# Designing a minibinder against the cadmium efflux system accessory protein

Our target is the cadmium efflux system accessory protein from Bacilli.

Here is the target sequence: MDQDKTPLLDDKTIQKVSKLFKVISDPTRIAILYLLENQELNVGTIAKLMEMEQSAVSHQLKILKTARLVKSRSAGKSRLYSQMDDHVYSILNQGLVHTEEEKNETNTETPTVKEKTKKTAYAKP

And here is our starting binder: PPPDFDPTPEDLKNPEALEALERRFESILEEARRMPPSPLRDRMIRFSKLALEVTRALLEAARKAQ

The two are predicted to dock like this:
């Protein structure tokens, strides 16, 4: 009856959350991920925007690429970086959905906000 | 020795490691709240809040598994 309590997260999701936490616990990596949201940029442009040396940005991009949070492609003489599709928020939401289900079961001191809405419908001419 | 904030999948089941992660994300959230308004600031706040919610739920689950 209560035997269908599965582990909070499966192994695949835990591995993704672990890699994501490594990235988002570093403000510099968060900023780089933000810059790559819905656009492609090369190292030089990222370095200018971050006010960092190109070598430092390349190092961060390598970490992000190894974690599979960014990807790159060749475009003429440049290498363009972008986010992997919908990764950051999707991973966090997957973890949040699982944990939210567990949290709702415990019913800890539910703060009852007064959300009583009266709908009084009057016929108007 | 490896960096302090390189959590492994095992760390996400360990209450002590999760408590350290919670403190880290709380610090990032506090720092982000002191930033001037910007889209980057909004992203950092949003990421940190979501990460905190996940971390705290993982911590609760890890404590119950003991």
């Amino acid at each position: 009856m209560d035997q269908d309590k599965t582990p909070l997260l499966d192994d695949k999701t835990i591995q993704k959350v672990s890699k994501l936490f490594k990235v988002i616990s570093d403000p510099t990596r968060i900023a780089i991920l933000y810059l790559l949201e819905n656009q492609e940029l090369n190292v030089g442009t990222i370095a200018k925007l971050m006010e960092m040396e190109q070598s430092a940005v390349s190092h961060q991009l390598k970490i992000l690429k190894t974690a599979r949070l960014v990807k790159s492609r060749s475009a003429g003489k440049s290498r363009l970086y972008s986010q992997m599709d919908d990764h950051v928020y999707s991973i966090l939401n997957q973890g949040l959905v699982h944990t939210e289900e567990e949290k709702n079961e415990t019913n800890t001191e539910t703060p009852t906000v007064k959300e009583k809405t009266k709908k009084t419908a009057y016929a108007k001419p | 020795p490896p960096p302090d904030f390189d959590p492994t999948p095992e760390d996400l089941k360990n209450p002590e490691a999760l408590e350290a992660l919670e403190r880290r994300f709380e610090s990032i959230l506090e720092e982000a709240r002191r930033m001037p308004p910007s889209p980057l600031r909004d992203r950092m706040i949003r990421f940190s809040k979501l990460a905190l919610e996940v971390t705290r739920a993982l911590l609760e689950a890890a404590r119950k598994a003991q």

Every structure and binding outcome here is a computational prediction, not a laboratory measurement.

## Mutant 1

We begin with R to Y at position 43, L to R at position 50 and E to R at position 60. Swapped into the starting binder, these mutations boost predicted binding.

In the binder's third helix, R43 has a salt bridge to target E37. Y43 instead lies against target I30, L33, Y34 and E37 and hydrogen-bonds to Q83, a mixed patch that suits a ring with a polar tip. Binder R50 adds hydrogen bonds to target Y89 and N93, while position 60 makes no lasting contact. We cannot divide the credit, and all three carry forward as the current lead.

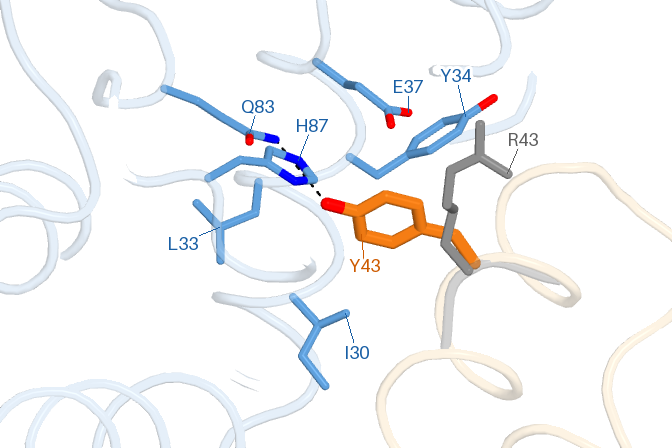
R to Y at position 43 amid target I30, L33, Y34, E37 and Q83, old binder overlaid on the new pose, with the old side chain gray, the new orange and target residues blue. Throughout, dashed lines are the polar contacts of just the one model drawn; the text counts only contacts that most of the models share.

## Mutant 2

P to D at position 7, L to Y at position 40 and A to K at position 51 may render the binder far less potent than the current lead, according to the prediction.

No reliable bound structure emerges. In the lead, binder P7 and A51 both touch target F21, and binder L40 meets target A31 and Y34. Charges beside that phenylalanine could be costly, as could extra bulk at position 40.

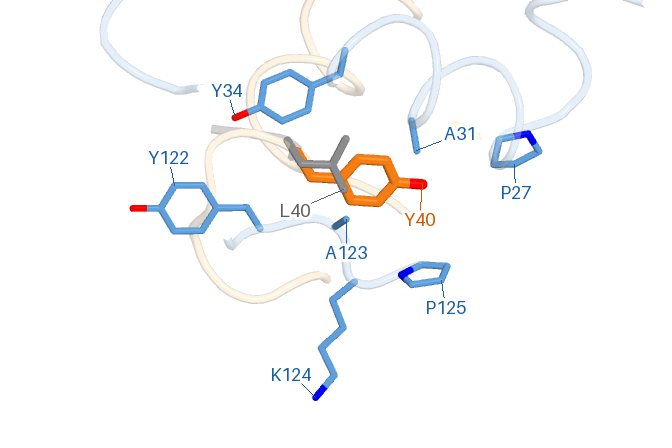
L to Y at position 40, overlaid on the lead's pose, near target P27, A31 and Y34.

## Mutant 3

With P to G at position 39 in place, the binder appears to match the current lead in predicted binding.

Binder P39, early in the third helix, rests on target Y34, which glycine only grazes. That contact seems dispensable, but the lead stays unchanged.

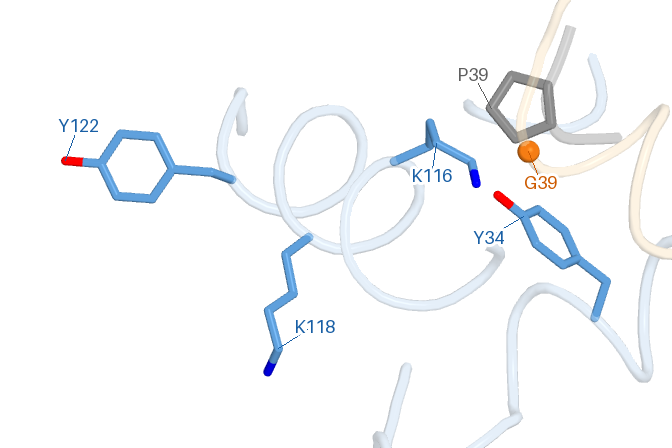
P to G at position 39, beside target Y34.

## Mutant 4

Now take L to I at position 12, F to Y at position 25 and L to I at position 58. Swapped into the current lead, they severely impair predicted binding.

This mutant cannot be placed with confidence. In the lead, binder L12 and F25 both press on target F21, with F25 also covering target I24 and S25, and binder L58 meets target L9. Burying a hydroxyl at position 25 may be the trouble, though either isoleucine could contribute.

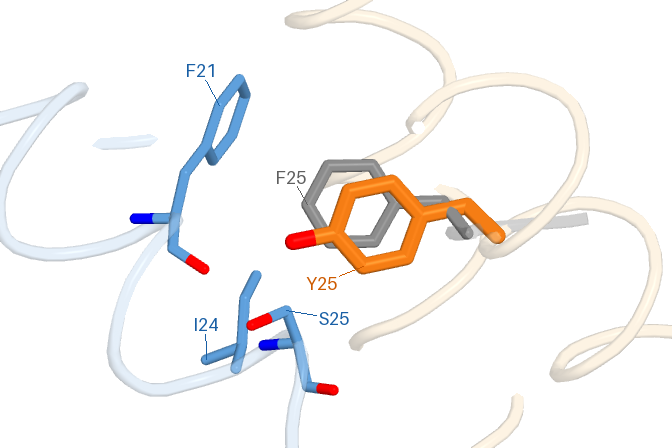
F to Y at position 25, overlaid on the lead's pose, with target F21, I24 and S25.

## Mutant 5

K to R at position 64 is predicted to leave the binder about as potent as the current lead.

Near the binder's C terminus, K64 touches target D4, whereas arginine finds no steady partner. The contact apparently matters little, and we keep lysine.

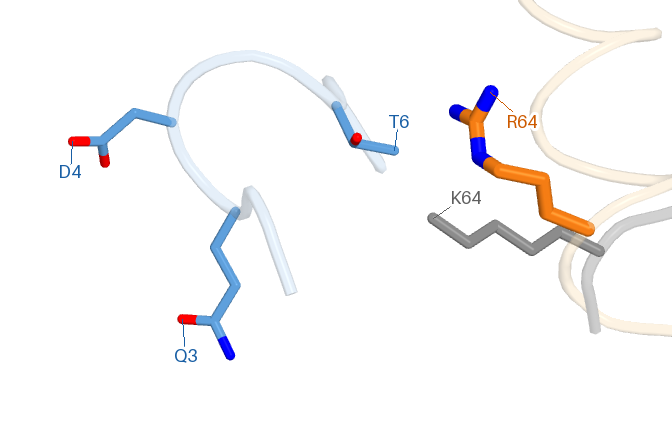
K to R at position 64, near target Q3, D4 and T6.

## Mutant 6

With P to F at position 7, Y to R at position 43 and M to L at position 44, the binder appears to fall far below the current lead in predicted binding.

We have no trustworthy structure, only knowledge of what is replaced: binder P7 against target F21 and K22, the broad footprint of binder Y43, and binder M44 against target P27 and I30. Any of these could matter.

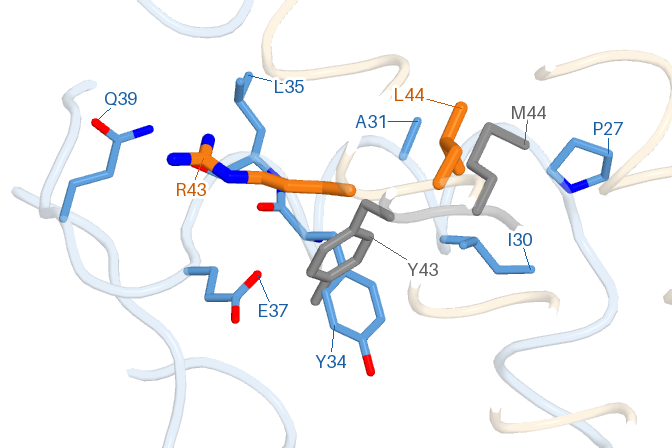
Y to R at position 43 and M to L at position 44, with target P27, I30, Y34 and E37.

## Mutant 7

Swapped into the current lead alone, L to I at position 12 does not appreciably alter predicted binding.

From the binder's first helix, isoleucine still reaches target I14, V17 and S18, though no longer F21. We keep leucine, but we learn that mutant 4's collapse probably involves position 25 or 58.

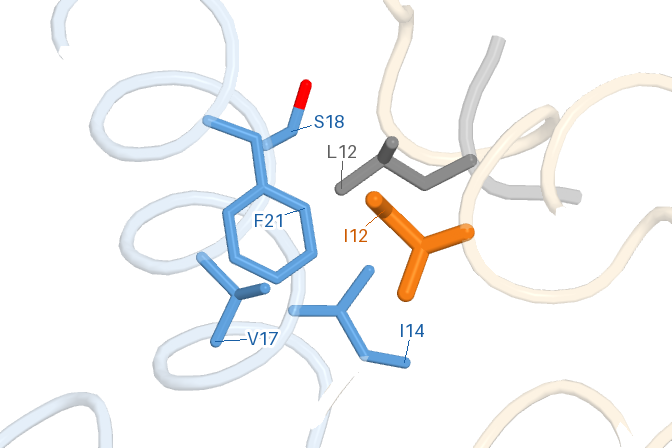
L to I at position 12, among target I14, V17, S18 and F21.

## Mutant 8

L to I at position 21 and P to G at position 39 are predicted to render the binder more potent than the current lead.

In the binder's second helix, either residue at position 21 touches target F21, and binder G39 again just brushes target Y34. Since glycine alone is neutral, isoleucine is the likelier source of the gain. Perhaps its branching fits the ring better, although the contacts show no difference. Both mutations carry forward.

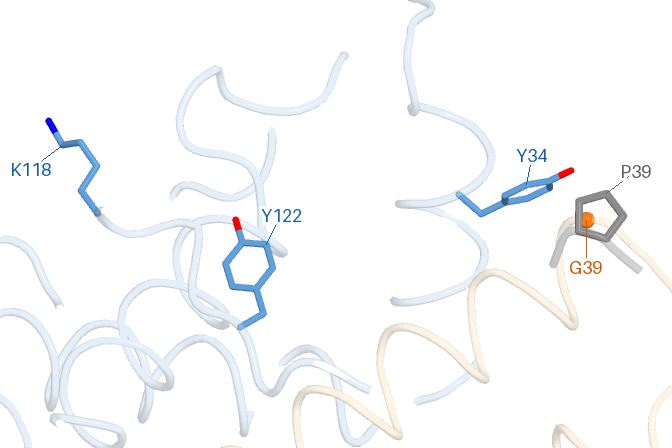
P to G at position 39, with target Y34, K118 and Y122.

## Mutant 9

With F to Q at position 5 and R to K at position 46 in place, the modelled binder appears to underperform the current lead.

In the binder's opening loop, F5 leans on target S25, and glutamine gives that up. Binder K46 packs against and hydrogen-bonds to target Y89, which arginine only skims. Yet the binder shifts, separating its P9 from target Q15 and its M44 from target I30. So a new hydrogen bond need not mean a better interface.

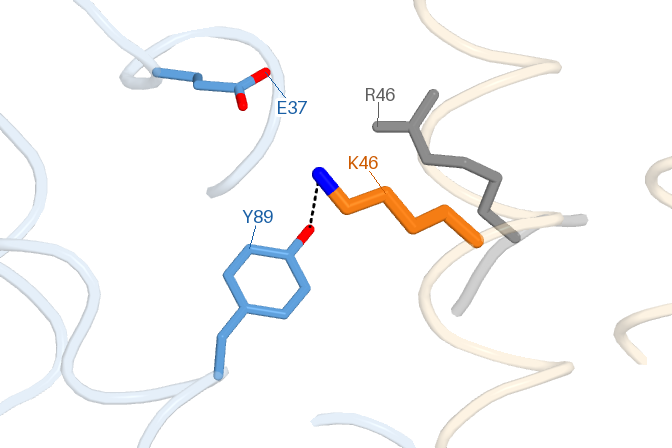
R to K at position 46, with target E37 and Y89.

## Mutant 10

Consider P to L at position 7, L to H at position 40 and V to I at position 54. Introduced into the current lead, they impair computed binding.

Binder L7 keeps the backbone hydrogen bond to target S18 but loses target K22. Binder H40 retains leucine's partners while being more polar, and binder I54 adds target L92. The binder also shifts, so the overall fit may suffer, but we cannot single out a cause.

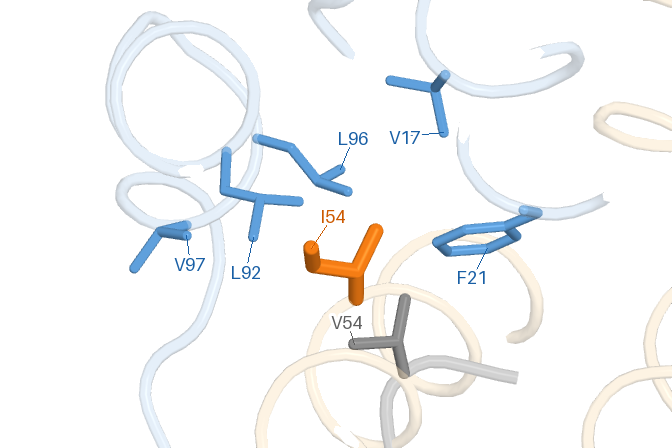
V to I at position 54, near target F21, L92 and L96.

## Mutant 11

D to I at position 6, R to Y at position 50 and E to Q at position 53 are expected to make the binder less potent than the current lead.

Binder D6 forms a salt bridge with target K22. Isoleucine touches that lysine but cannot pair with its charge, and binder P7 loses contact with it too. Position 50 meets target L92 either way, and position 53 has no steady partner here. The lost bridge is a plausible explanation, though it is not isolated.

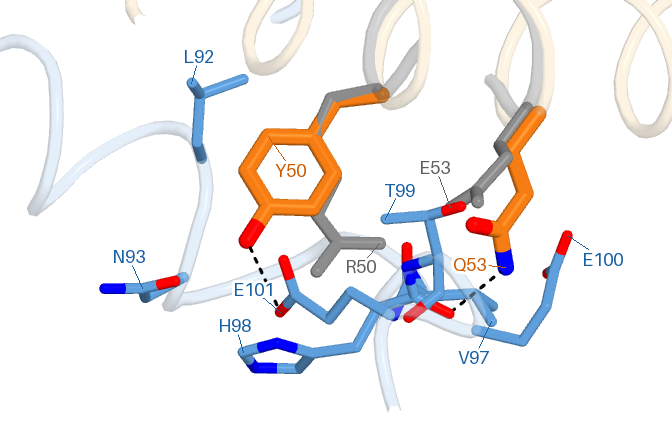
R to Y at position 50 and E to Q at position 53, old binder overlaid on the new pose, near target L92 and N93.

## Mutant 12

With F to Y at position 5 and I to L at position 21, the binder appears to trail the current lead in predicted binding.

Binder Y5 hardly reaches target S25, where phenylalanine sits in contact, while binder L21 still meets target F21. A new salt bridge from binder K13 to target D11 evidently does not compensate. This fits a preference for isoleucine at position 21, but the tyrosine may share the blame.

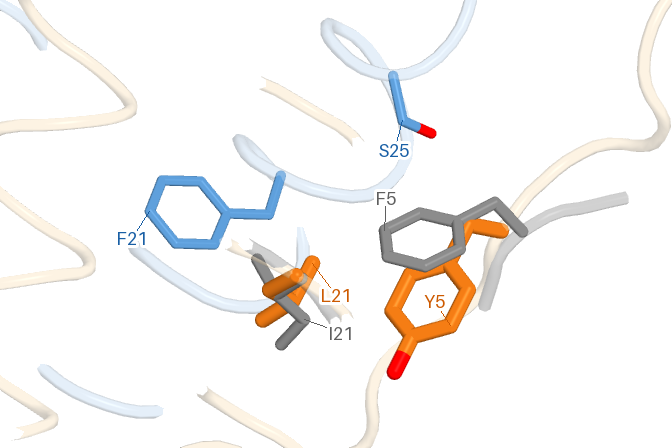
F to Y at position 5 and I to L at position 21, old binder overlaid on the new pose, with target F21 and S25.

## Mutant 13

Swapped into the current lead, A to E at position 62 leaves predicted binding essentially unaltered.

Neither residue, late in the third helix, holds on to the target, which probably explains the tolerance. Binder R50 slips off target L92 at no evident cost. We keep alanine.

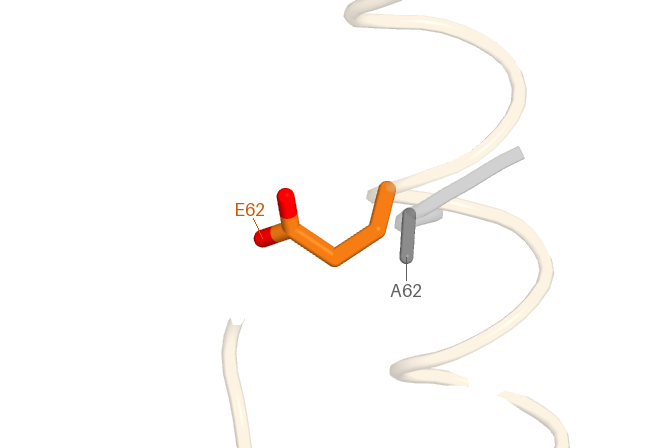
A to E at position 62, with no target residue near enough to draw.

## Mutant 14

P to R at position 7 may render the binder far less potent than the current lead, the computation suggests.

No dependable binding arrangement is found, and this time a single mutation is responsible. Binder P7 nestles against target F21 and K22, its backbone hydrogen-bonded to target S18. Proline probably holds this loop in shape, whereas arginine is flexible and brings positive charge toward a lysine.

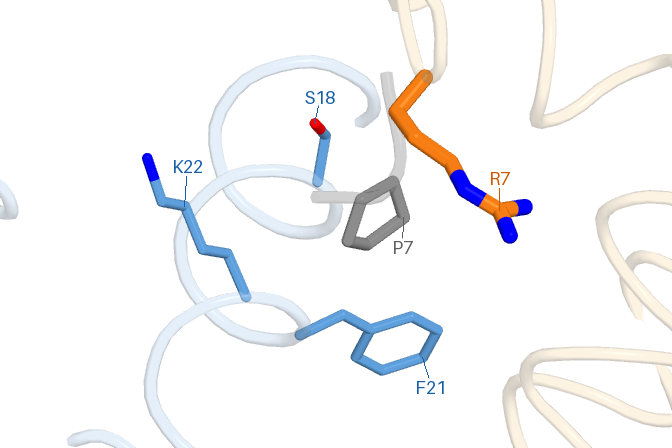
P to R at position 7, overlaid on the lead's pose, with target S18, F21 and K22.

## Mutant 15

With F to L at position 47 in place, the binder is predicted to outbind the current lead.

From the third helix, binder F47 touches target I24, V88 and Y89, and leucine keeps only V88 and Y89. Notice that the contacts alone do not explain the gain. A somewhat smaller hydrophobic side chain may let the helix settle more comfortably. Leucine carries forward.

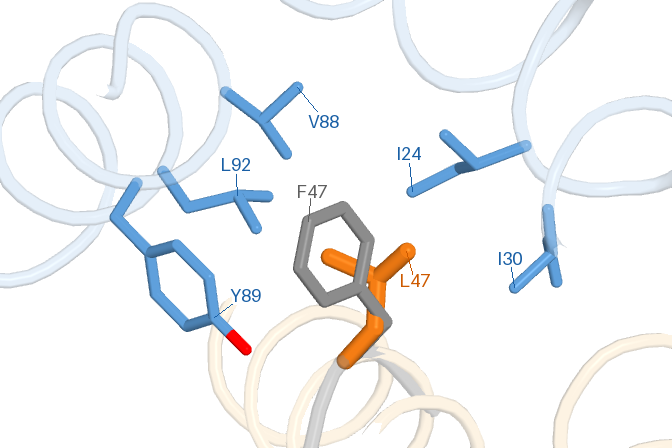
F to L at position 47, old binder overlaid on the new pose, among target I24, V88 and Y89.

## Mutant 16

Here we have T to D at position 8, E to F at position 10 and K to R at position 64. Placed in the current lead, they sharply impair predicted binding.

The bound structure is uncertain, and the old contacts explain little: binder T8 merely brushes target S18, and the others have no steady partners. Since the position 64 mutation is neutral in mutant 5, we might suspect a disturbance where the binder's first helix begins.

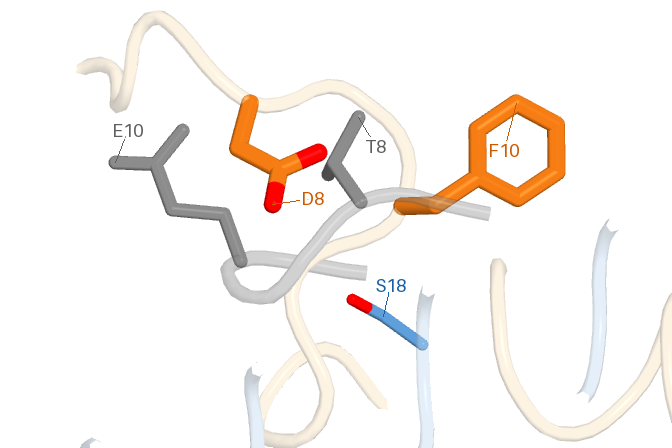
T to D at position 8 and E to F at position 10, overlaid on the lead's pose, near target S18.

## Mutant 17

F to Q at position 5, L to V at position 47 and R to V at position 50 are predicted to leave the binder less potent than the current lead.

Binder Q5 again loses target S25. Binder V47 trades target V88 for I24, and binder V50 keeps target L92 but not L96, although binder P7 regains a backbone hydrogen bond to target S18. The valines may be too short, or the missing ring at position 5 may account for the decline.

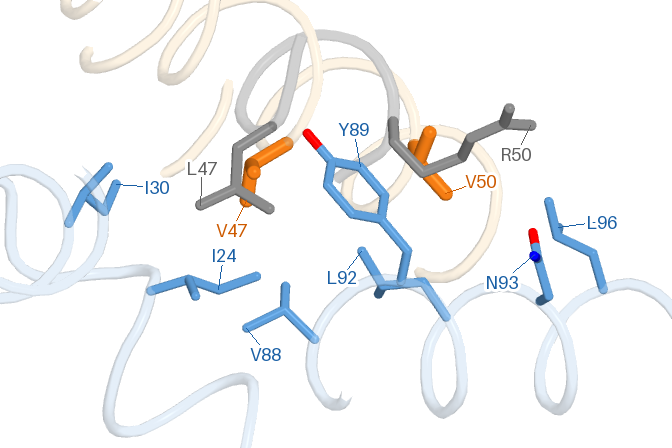
L to V at position 47 and R to V at position 50, with target I24, V88, Y89, L92 and L96.

## What this target wants

Our best design is mutant 15, predicted to bind far better than the start, with a confidently modelled interface. It carries I21, G39, Y43, L47, R50 and R60.

Here is its sequence: PPPDFDPTPEDLKNPEALEAIERRFESILEEARRMPPSGLRDYMIRLSKRALEVTRALLRAARKAQ

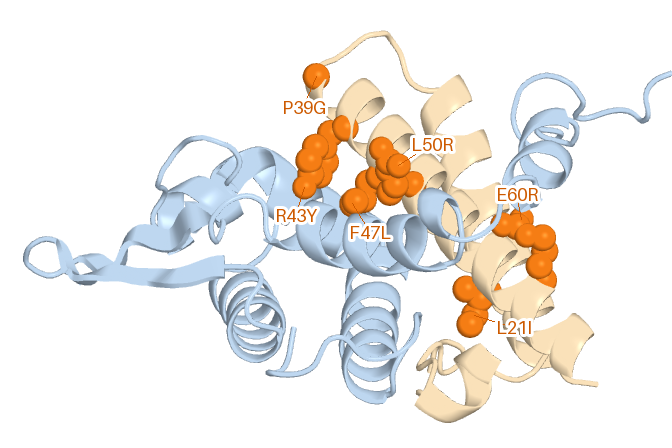
The final complex, target pale blue and binder pale orange, with side chains that differ from the start as orange spheres.

The predictions favor surrounding target F21 with nonpolar side chains: binder P7, L12, I21, F25 and V54. Proline at position 7 has the clearest support, isoleucine seems preferable at 21, and position 12 accepts leucine or isoleucine. Nearby, they favor keeping binder F5 on target S25 and acidic binder D6 opposite target K22, though that evidence comes from combined mutations.

Along the binder's third helix, they favor leucine over phenylalanine at 47, against target V88 and Y89. They also favor, as part of one joint change, tyrosine at 43 for the patch around target I30, Y34 and Q83, and a long arginine at 50 across target L92 and L96. Binder positions 39, 62 and 64 tolerate the single mutations tried.

What should we avoid? The predictions argue against replacing binder P7 and, more tentatively, against adding polar groups beside target F21, removing the charge opposite target K22, or disturbing the start of the binder's first helix.